# Mutating an antibody Fv against a COQ10 START domain protein

The target was a coenzyme Q-binding COQ10 START domain-containing protein from Pseudonocardiaceae. The site centred on a strand rich in arginine and valine, with an acidic loop and a short helix nearby.

Target: MTGARYRFRSSWLLPGTVPERVFDVVTDLAGYPKWWSDVRAVRRVDDDTAELVCRSRLPFRIVVRMHRDHQDERTGLMRVRLSGDLDGTLAGAVRAAGAGTLLEITQDVQARKELLRRFDTVARPLFRANHALMMRRGHRGLSAYLA

Starting Fv: VH: QVQLQQSDAELVKPGASVKISCKASGYDITEDSIHWVKQKPEQGLEWIGYIAARNGKTKYNEKFKGKATLTADKSSSTAYMQLNSLTSEDSAVYFCKMGIVDYWGQGTTLTVSS VL: DIVMTQSQKFMSTSLGNRVSVTCKASQNILSNVAWFQQKPGQSPKTLIYSASIRASGVPDRFTGSGSGTDFTLTINNVQSEDLAEYFCQQEYITPWTFGGGTKLEIK

This is the structural model for those sequences.
């Protein structure tokens, strides 16, 4: 049996940049450590697959493999399947928003028993709060990187 | 628990073709890709290419385009590498490995001799 | 192609010593390097990936460091079973490329 299921939605406004640039940066998985401090390492397995080592403020690492399912620059849509310490999907959509770009991120994931036993036996709010902080840091990092 | 079992050593004549197999057990190969590596004595390791078993997508080192053909069979959890138009320069040990996890096959020795 | 250079082809050390194997990339590869151990007659075994992350089951005495172009595999408290050849590999841009190897002899 796997652990708890989580659904997250984030909206990142990125002022002063065009959707094509945002799309290129967020689909370059090997580059994530350049702008997202919680992403400690990326190991590229093939053109469509990478393994990410993530560490937040919590005293453990999350290791996930991302498999590109859909990526269409013309529509600004992207989707990856996650496996490893988290199983599920992560989807992104970029679109113009005024003089900048809006990146919508949705995550539908299930935490594996082996990694997140503490979250299953302690509190879901702690995991959700940690995720929110990770996403806030990602938004801030990407904004700085694109500026 | 996870194992990559390669086919047995091959002794072949120049000009022939050979097909080396790499069977995964204890792991769903659609979760990863299978990479192939050539090792000649004293020359180290060369990456040949990969196949992503999920969708059959391949990528080759330019040095091996035309020489190697990578395929996979999801139902048997087996990846294959076919080597064509063999010469003595193809004599080597060939390894399969999972793209990211720490599992290598045991190696398949290919000897091309007249 | 990215060239991975291991300038030391041979190294000799004694049990219990600390040894460092170096690897230089021909361009910035961030931290996209892996280290492998290969014992005579065996397939390679992954020791380190992403420059500093130990693979599962690898003893703590193996550590990796570096970023950019210069990378180091350090073996602390060298053991007799560490008799092997050590290779670096970049995983940044295809074709993935390997260093020429460093053979470690233990007395």
């Amino acid at each position: 049996m796997t652990g708890a299921r989580y659904r997250f939605r984030s909206s990142w406004l990125l002022p002063g940049t065009v959707p094509e640039r945002v799309f290129d940066v967020v689909t370059d998985l090997a580059g994530y450590p350049k702008w997202w401090s919680d992403v400690r390492a990326v190991r590229r397995v093939d053109d469509d697959t990478a393994e990410l080592v993530c560490r937040s403020r919590l005293p453990f690492r999350i290791v996930v493999r991302m498999h590109r399912d859909h990526q269409d620059e013309r529509t600004g849509l992207m989707r990856v399947r996650l496996s490893g310490d988290l199983d599920g999907t992560l989807a992104g959509a970029v679109r113009a928003a005024g003089a900048g770009t809006l990146l919508e991120i949705t995550q539908d994931v299930q935490a594996r028993k082996e990694l997140l036993r503490r979250f299953d036996t302690v509190a879901r709010p702690l995991f959700r709060a940690n995720h929110a902080l990770m996403m806030r840091r990602g938004h801030r990092g990407l904004s700085a990187y694109l500026a | 628990q996870v194992q990559l079992q390669q086919s047995d050593a091959e002794l072949v004549k120049p000009g022939a073709s050979v097909k080396i197999s790499c069977k995964a057990s204890g792991y769903d190969i659609t979760e990863d890709s299978i990479h192939w590596v050539k090792q000649k004595p004293e020359q180290g390791l060369e990456w040949i290419g990969y196949i992503a078993a999920r969708n059959g997508k391949t990528k080759y080192n330019e040095k091996f385009k035309g020489k190697a053909t990578l395929t996979a069979d999801k139902s048997s959890s087996t990846a294959y590498m076919q080597l064509n138009s063999l010469t003595s320069e193809d004599s080597a040990v060939y390894f399969c490995k999972m793209g990211i996890v720490d599992y290598w096959g045991q190696g398949t020795t290919l000897t091309v001799s007249s | 192609d990215i060239v991975m250079t291991q300038s030391q082809k041979f190294m000799s050390t004694s049990l219990g010593n600390r040894v460092s194997v170096t690897c230089k990339a021909s361009q910035n590869i961030l931290s996209n390097v892996a280290w492998f151990q290969q014992k005579p007659g065996q397939s390679p075994k992954t020791l380190i990936y992403s420059a500093s992350i130990r693979a599962s089951g690898v003893p703590d005495r193996f550590t990796g460091s570096g970023s950019g172009t210069d990378f180091t595999l350090t073996i602390n408290n060298v053991q007799s079973e560490d008799l092997a050849e050590y290779f670096c590999q970049q995983e940044y841009i295809t074709p993935w490329t390997f260093g020429g190897g460093t053979k470690l002899e233990i007395k």

All structures and binding effects here were computed from modelled interfaces, not measured. Each variant was built on, and compared with, the best design so far, called the template. Numbering runs sequentially along each chain.

## Heavy-chain G99F and light-chain E91L

This variant was far less likely to bind, by the model, and yielded no reliable pose. Heavy-chain Gly99 had grazed target Arg43 and Val45, while light-chain Glu91 formed a salt bridge with Arg43. Phenylalanine may have crowded the strand, and leucine could not pair with a charge.

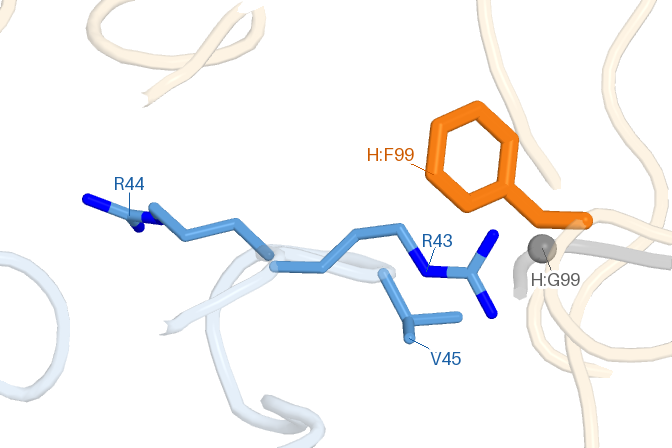
Heavy-chain G99F beside target Arg43, Arg44 and Val45, with the old side chain gray, the new one orange and target residues blue. In every panel, a dashed line is a polar contact in that particular model; the discussion ignores those that don't recur across predictions.

## Heavy-chain S33H and light-chain S50D

Predicted binding became much less likely, with no dependable placement. Heavy-chain Ser33 had rested against target Asp46, where an imidazole ring may not fit. Light-chain Ser50 had only brushed target residues 41–43.

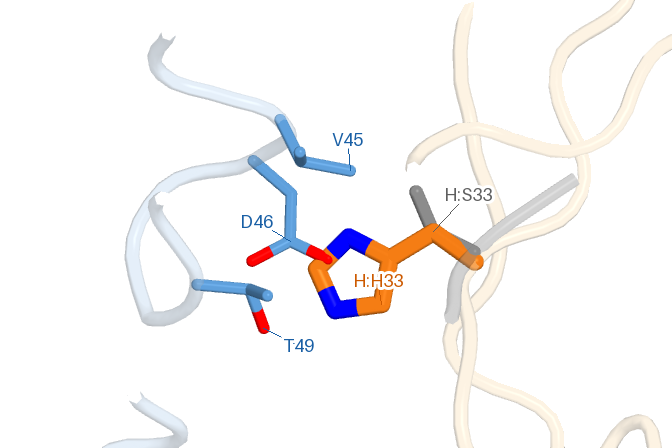
Heavy-chain S33H, overlaid on the template's pose, near target Val45, Asp46 and Thr49.

## Heavy-chain H35Y and Y50N

The model judged this pair less likely to bind and could not place it confidently. Heavy-chain His35 had hydrogen-bonded to the backbone of target Val45. Heavy-chain Tyr50 had lain against target Asp46 and bonded to Asp47's backbone and side chain. Longer tyrosine and shorter asparagine probably could not reproduce that geometry.

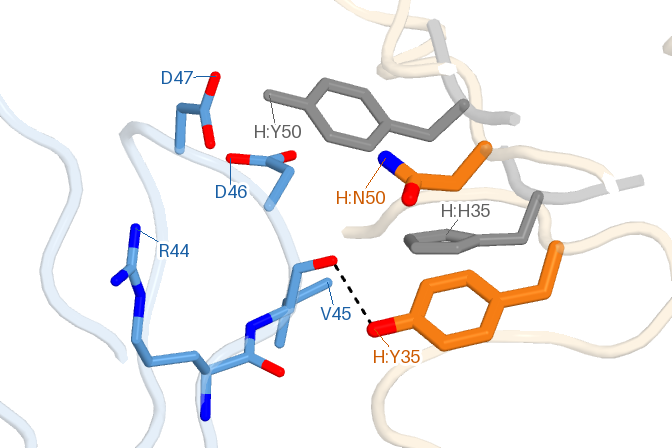
Heavy-chain Y50N and H35Y with target residues Arg44 through Asp47.

## Heavy-chain I34V and G99P

This variant was far more likely to bind, by the model, and became the template. Heavy-chain position 34 made no steady contact before or after. Unlike glycine, heavy-chain Pro99 packed against target Val45 and formed a backbone hydrogen bond to Arg43, perhaps because its ring stiffened CDR-H3 in a suitable shape.

Heavy-chain Tyr50 gained packing on target Asp47 as heavy-chain Lys59 lost it. Light-chain Trp96 settled against target Arg44, while light-chain Glu91 lost its salt bridge, which was apparently dispensable here.

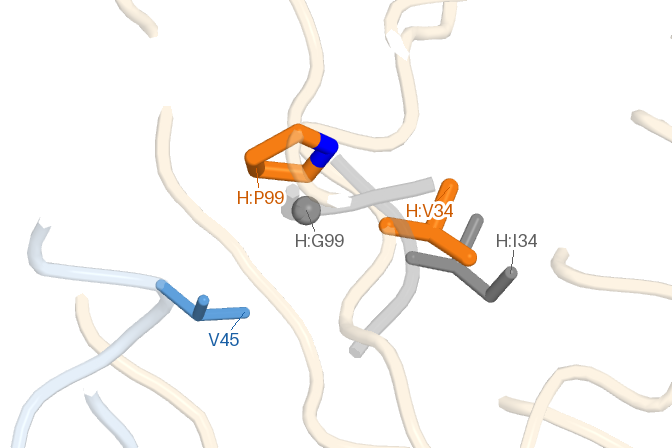
Heavy-chain G99P and I34V, shown with target Val45.

## Light-chain S50D and Y92H

These mutations lowered the modelled likelihood of binding. Light-chain Asp50 kept serine's hydrogen bond to the backbone of target Val42 and added packing there. Light-chain His92, however, lost tyrosine's contact with target Ala30 and merely skimmed Arg44, a possible reason for the decline.

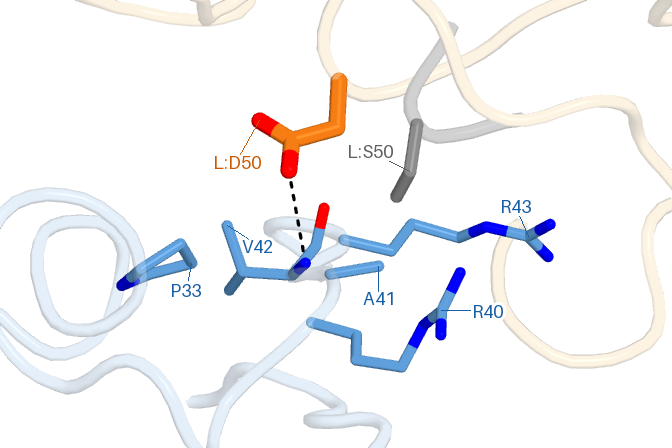
Light-chain S50D near target Pro33 and residues Arg40 through Arg43.

## Heavy-chain R54G and light-chain N32I

The model rated this variant more likely to bind, and both mutations were carried forward. Glycine made no steady contact but removed heavy-chain Arg54's positive charge from beside target Arg81. Light-chain Ile32 packed against target Val42, which asparagine had hardly reached. Less repulsion, better hydrophobic contact or both could explain the gain.

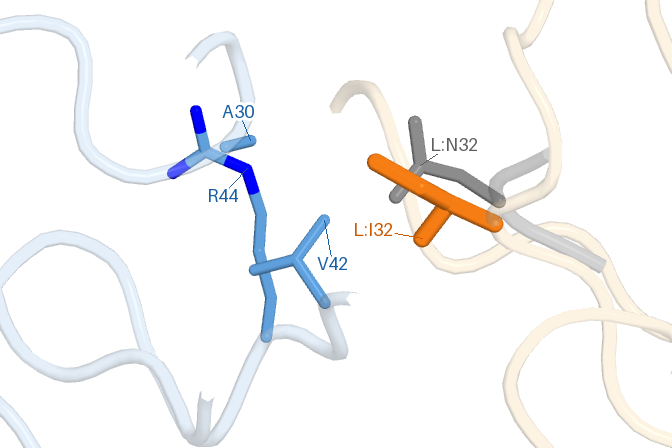
Light-chain N32I beside target Ala30, Val42 and Arg44.

## Heavy-chain S33F and I100E

Binding was far less likely in the model, which found no convincing pose. Phenylalanine could not make heavy-chain Ser33's hydrogen bond to target Asp46. Heavy-chain Ile100 had packed against target Val45 and Arg65, with a backbone bond to Arg43. Despite those arginines, glutamate may have been a poor neighbour for valine and nearby target Glu51.

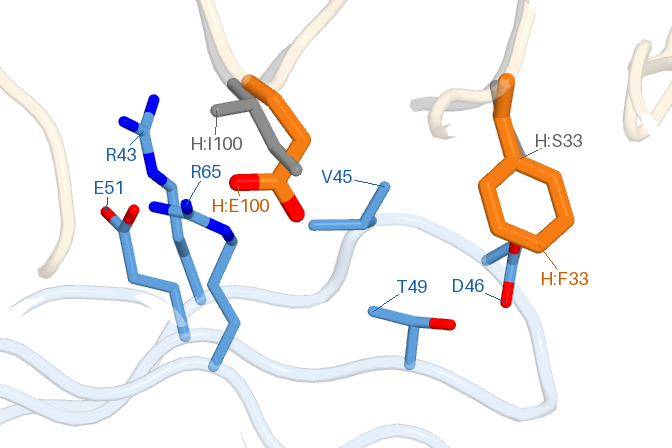
Heavy-chain I100E and S33F, overlaid on the template's pose, with target Arg43, Val45, Asp46, Glu51 and Arg65.

## Heavy-chain E31A and K57M

The predicted chance of binding fell sharply. Two salt bridges vanished, heavy-chain Glu31 to target Arg81 and heavy-chain Lys57 to target Asp48, and neither neutral replacement found a steady partner. Heavy-chain Ser33 also lost its packing on Asp46, and Tyr50 a bond to Asp47, suggesting that the charge pairs helped seat neighbouring residues.

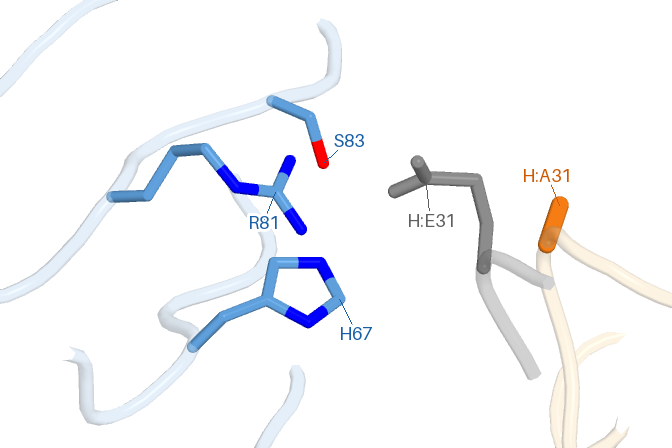
Heavy-chain E31A near target His67, Arg81 and Ser83.

## Heavy-chain Y50R and light-chain L30I

By the model, this pair was much less likely to bind, and its pose was uncertain. Arginine matched target Asp46 and Asp47 in charge but lacked the ring that heavy-chain Tyr50 laid against them. Light-chain Leu30 had packed on target Lys34, so its reshaping may also have mattered.

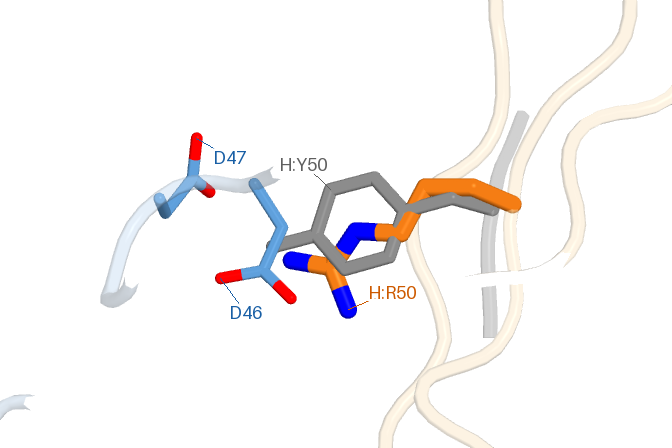
Heavy-chain Y50R facing target Asp46 and Asp47.

## Light-chain L30F and Y49Q

This variant was also far less likely to bind, by the model. Light-chain Phe30 and Gln49 still packed on target Lys34 and Arg43, respectively. Yet Arg43 lost its backbone bond with heavy-chain Ile100 and its salt bridge with heavy-chain Asp102, so the tyrosine ring may have helped position it. Heavy-chain Ser33 switched its hydrogen bond from target Asp46 to Val45's backbone.

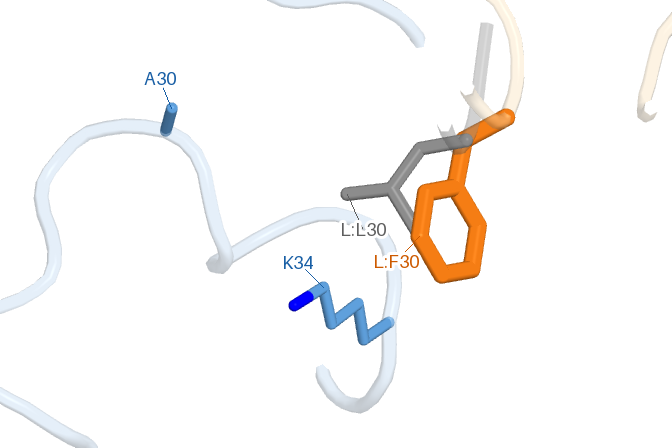
Light-chain L30F beside target Ala30 and Lys34.

## Light-chain Y49F and W96F

The two phenylalanines made predicted binding less likely. Light-chain positions 49 and 96 still packed against target Arg43 and Arg44, respectively, so the contacts offered no clear explanation.

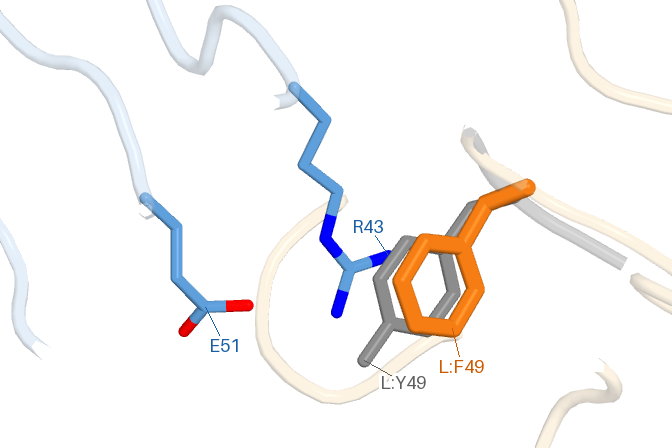
Light-chain Y49F near target Arg43 and Glu51.

## Heavy-chain S33T and light-chain Y92W

The model found binding much less likely. Heavy-chain Thr33 kept the hydrogen bond to target Asp46 but lost serine's packing. Light-chain Trp92 retained tyrosine's contact with target Ala30 and backbone bond to Arg44. Heavy-chain Tyr50 lost its packing on Asp47, and Ile100 its bond to Arg43, hinting that added bulk shifted the interface.

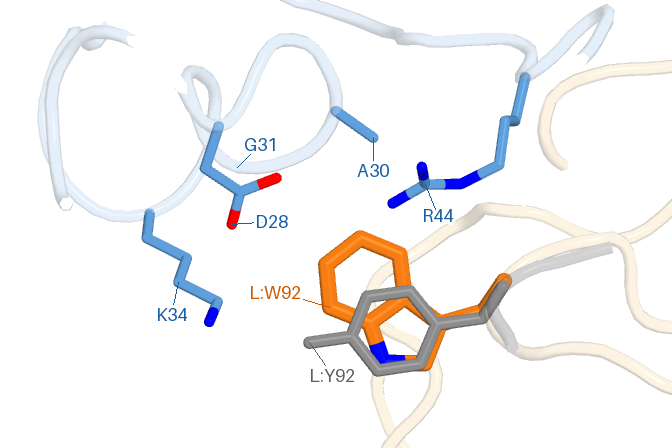
Light-chain Y92W among target Asp28, Ala30, Gly31, Lys34 and Arg44.

## Heavy-chain I100V and light-chain Y49F

This variant was about as likely to bind as the template, by the model, and was not kept. Heavy-chain Val100 preserved packing on target Val45 and Arg65 but lost the backbone bond to Arg43. Light-chain Phe49 still lay against Arg43. That tolerance suggested, without proving, that W96F caused the earlier decline.

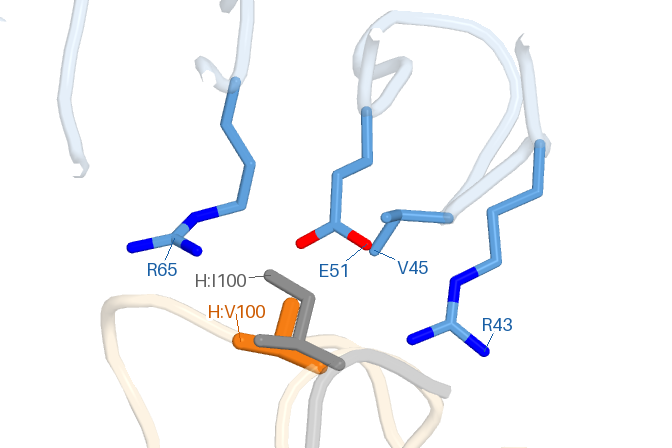
Heavy-chain I100V with target Arg43, Val45, Glu51 and Arg65.

## Heavy-chain Y50W and P99G

The modelled likelihood of binding dropped steeply, leaving no trustworthy pose. Tryptophan lacked the hydroxyl that heavy-chain Tyr50 offered target Asp47. Restoring glycine removed the proline ring that had packed on target Val45, and probably loosened CDR-H3.

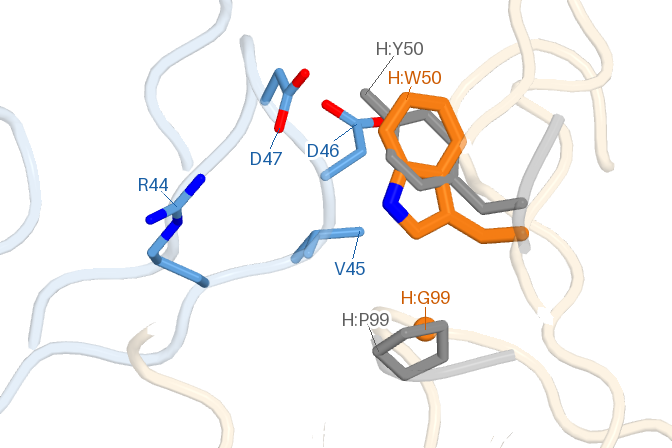
Heavy-chain Y50W and P99G along target residues Arg44 through Asp47.

## Heavy-chain S33W and light-chain I53D

This pair was far less likely to bind, by the model, and could not be placed reliably. Tryptophan may have overfilled heavy-chain Ser33's spot against target Asp46. Light-chain Ile53 had made only glancing contact with target Ala41 and Arg61, and aspartate's own effect remained unclear.

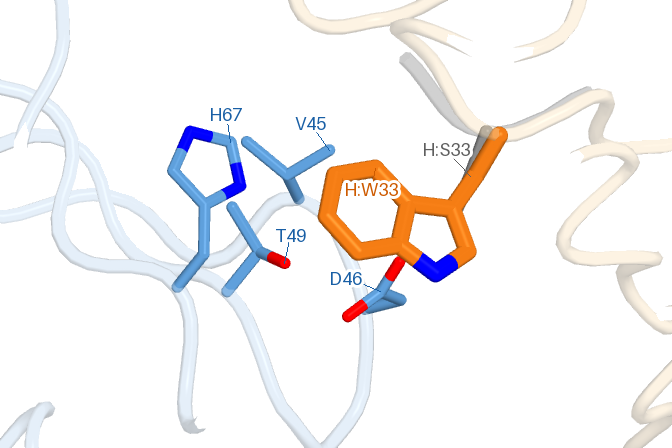
Heavy-chain S33W, overlaid on the template's pose, near target Val45, Asp46, Thr49 and His67.

## Light-chain L30Y and I53M

The model made this variant more likely to bind, and it became the template. Where leucine had packed only on target Lys34, light-chain Tyr30 also covered Ala30 and Gly31 and hydrogen-bonded to Asp28, as light-chain Tyr92 now did too. Flexible light-chain Met53 packed against target Arg40 and Ala41. Either mutation could have helped by widening the interface.

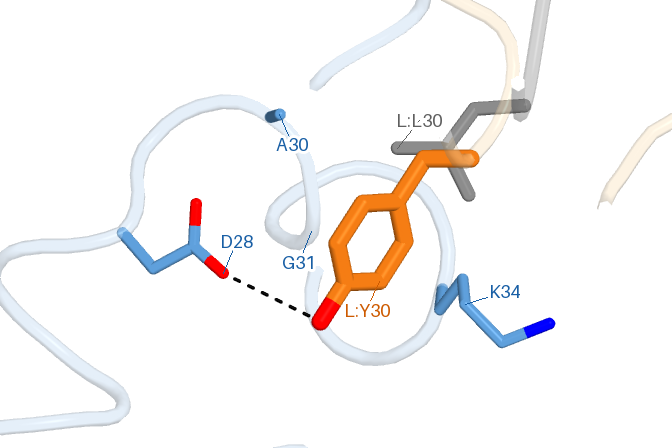
Light-chain L30Y against target Asp28, Ala30, Gly31 and Lys34.

## The resulting design

The best design carried heavy-chain I34V, R54G and G99P with light-chain L30Y, N32I and I53M. It had a confidently modelled interface and was predicted to be far more likely to bind than the starting Fv.

Final Fv: VH: QVQLQQSDAELVKPGASVKISCKASGYDITEDSVHWVKQKPEQGLEWIGYIAAGNGKTKYNEKFKGKATLTADKSSSTAYMQLNSLTSEDSAVYFCKMPIVDYWGQGTTLTVSS VL: DIVMTQSQKFMSTSLGNRVSVTCKASQNIYSIVAWFQQKPGQSPKTLIYSASMRASGVPDRFTGSGSGTDFTLTINNVQSEDLAEYFCQQEYITPWTFGGGTKLEIK

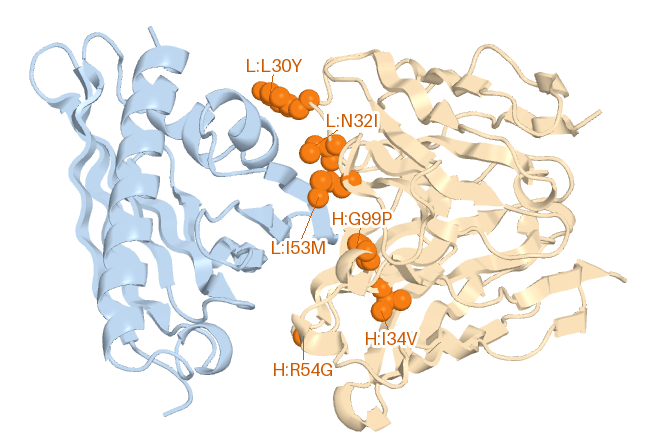
The final complex, with the target pale blue, the binder pale orange and the mutated side chains as orange spheres.

## What this target wants

Because mutations came in pairs, individual preferences remain inferences. Along the target's Val42–Val45 stretch, the predictions favored heavy-chain Pro99, an aliphatic residue at heavy-chain 100, light-chain Ile32 and aromatic light-chain 49 and Trp96 against the arginines. Heavy-chain His35 and light-chain Ser50 bonded to the strand's backbone.

At target Asp46 and Asp47, they favored small, polar heavy-chain Ser33 and Tyr50's ring and hydroxyl. Heavy-chain charges complemented the target: Glu31 with Arg81, Lys57 with Asp48, Lys59 with Asp47 and Asp102 with Arg43. Light-chain Tyr30 and Tyr92 suited target Asp28 and the adjoining helix, while light-chain Met53 reached Arg40 and Ala41.

The predictions argued against enlarging heavy-chain Ser33, replacing heavy-chain Tyr50, charging heavy-chain 100, removing the Glu31 and Lys57 salt bridges together, or leaving a positive charge beside target Arg81.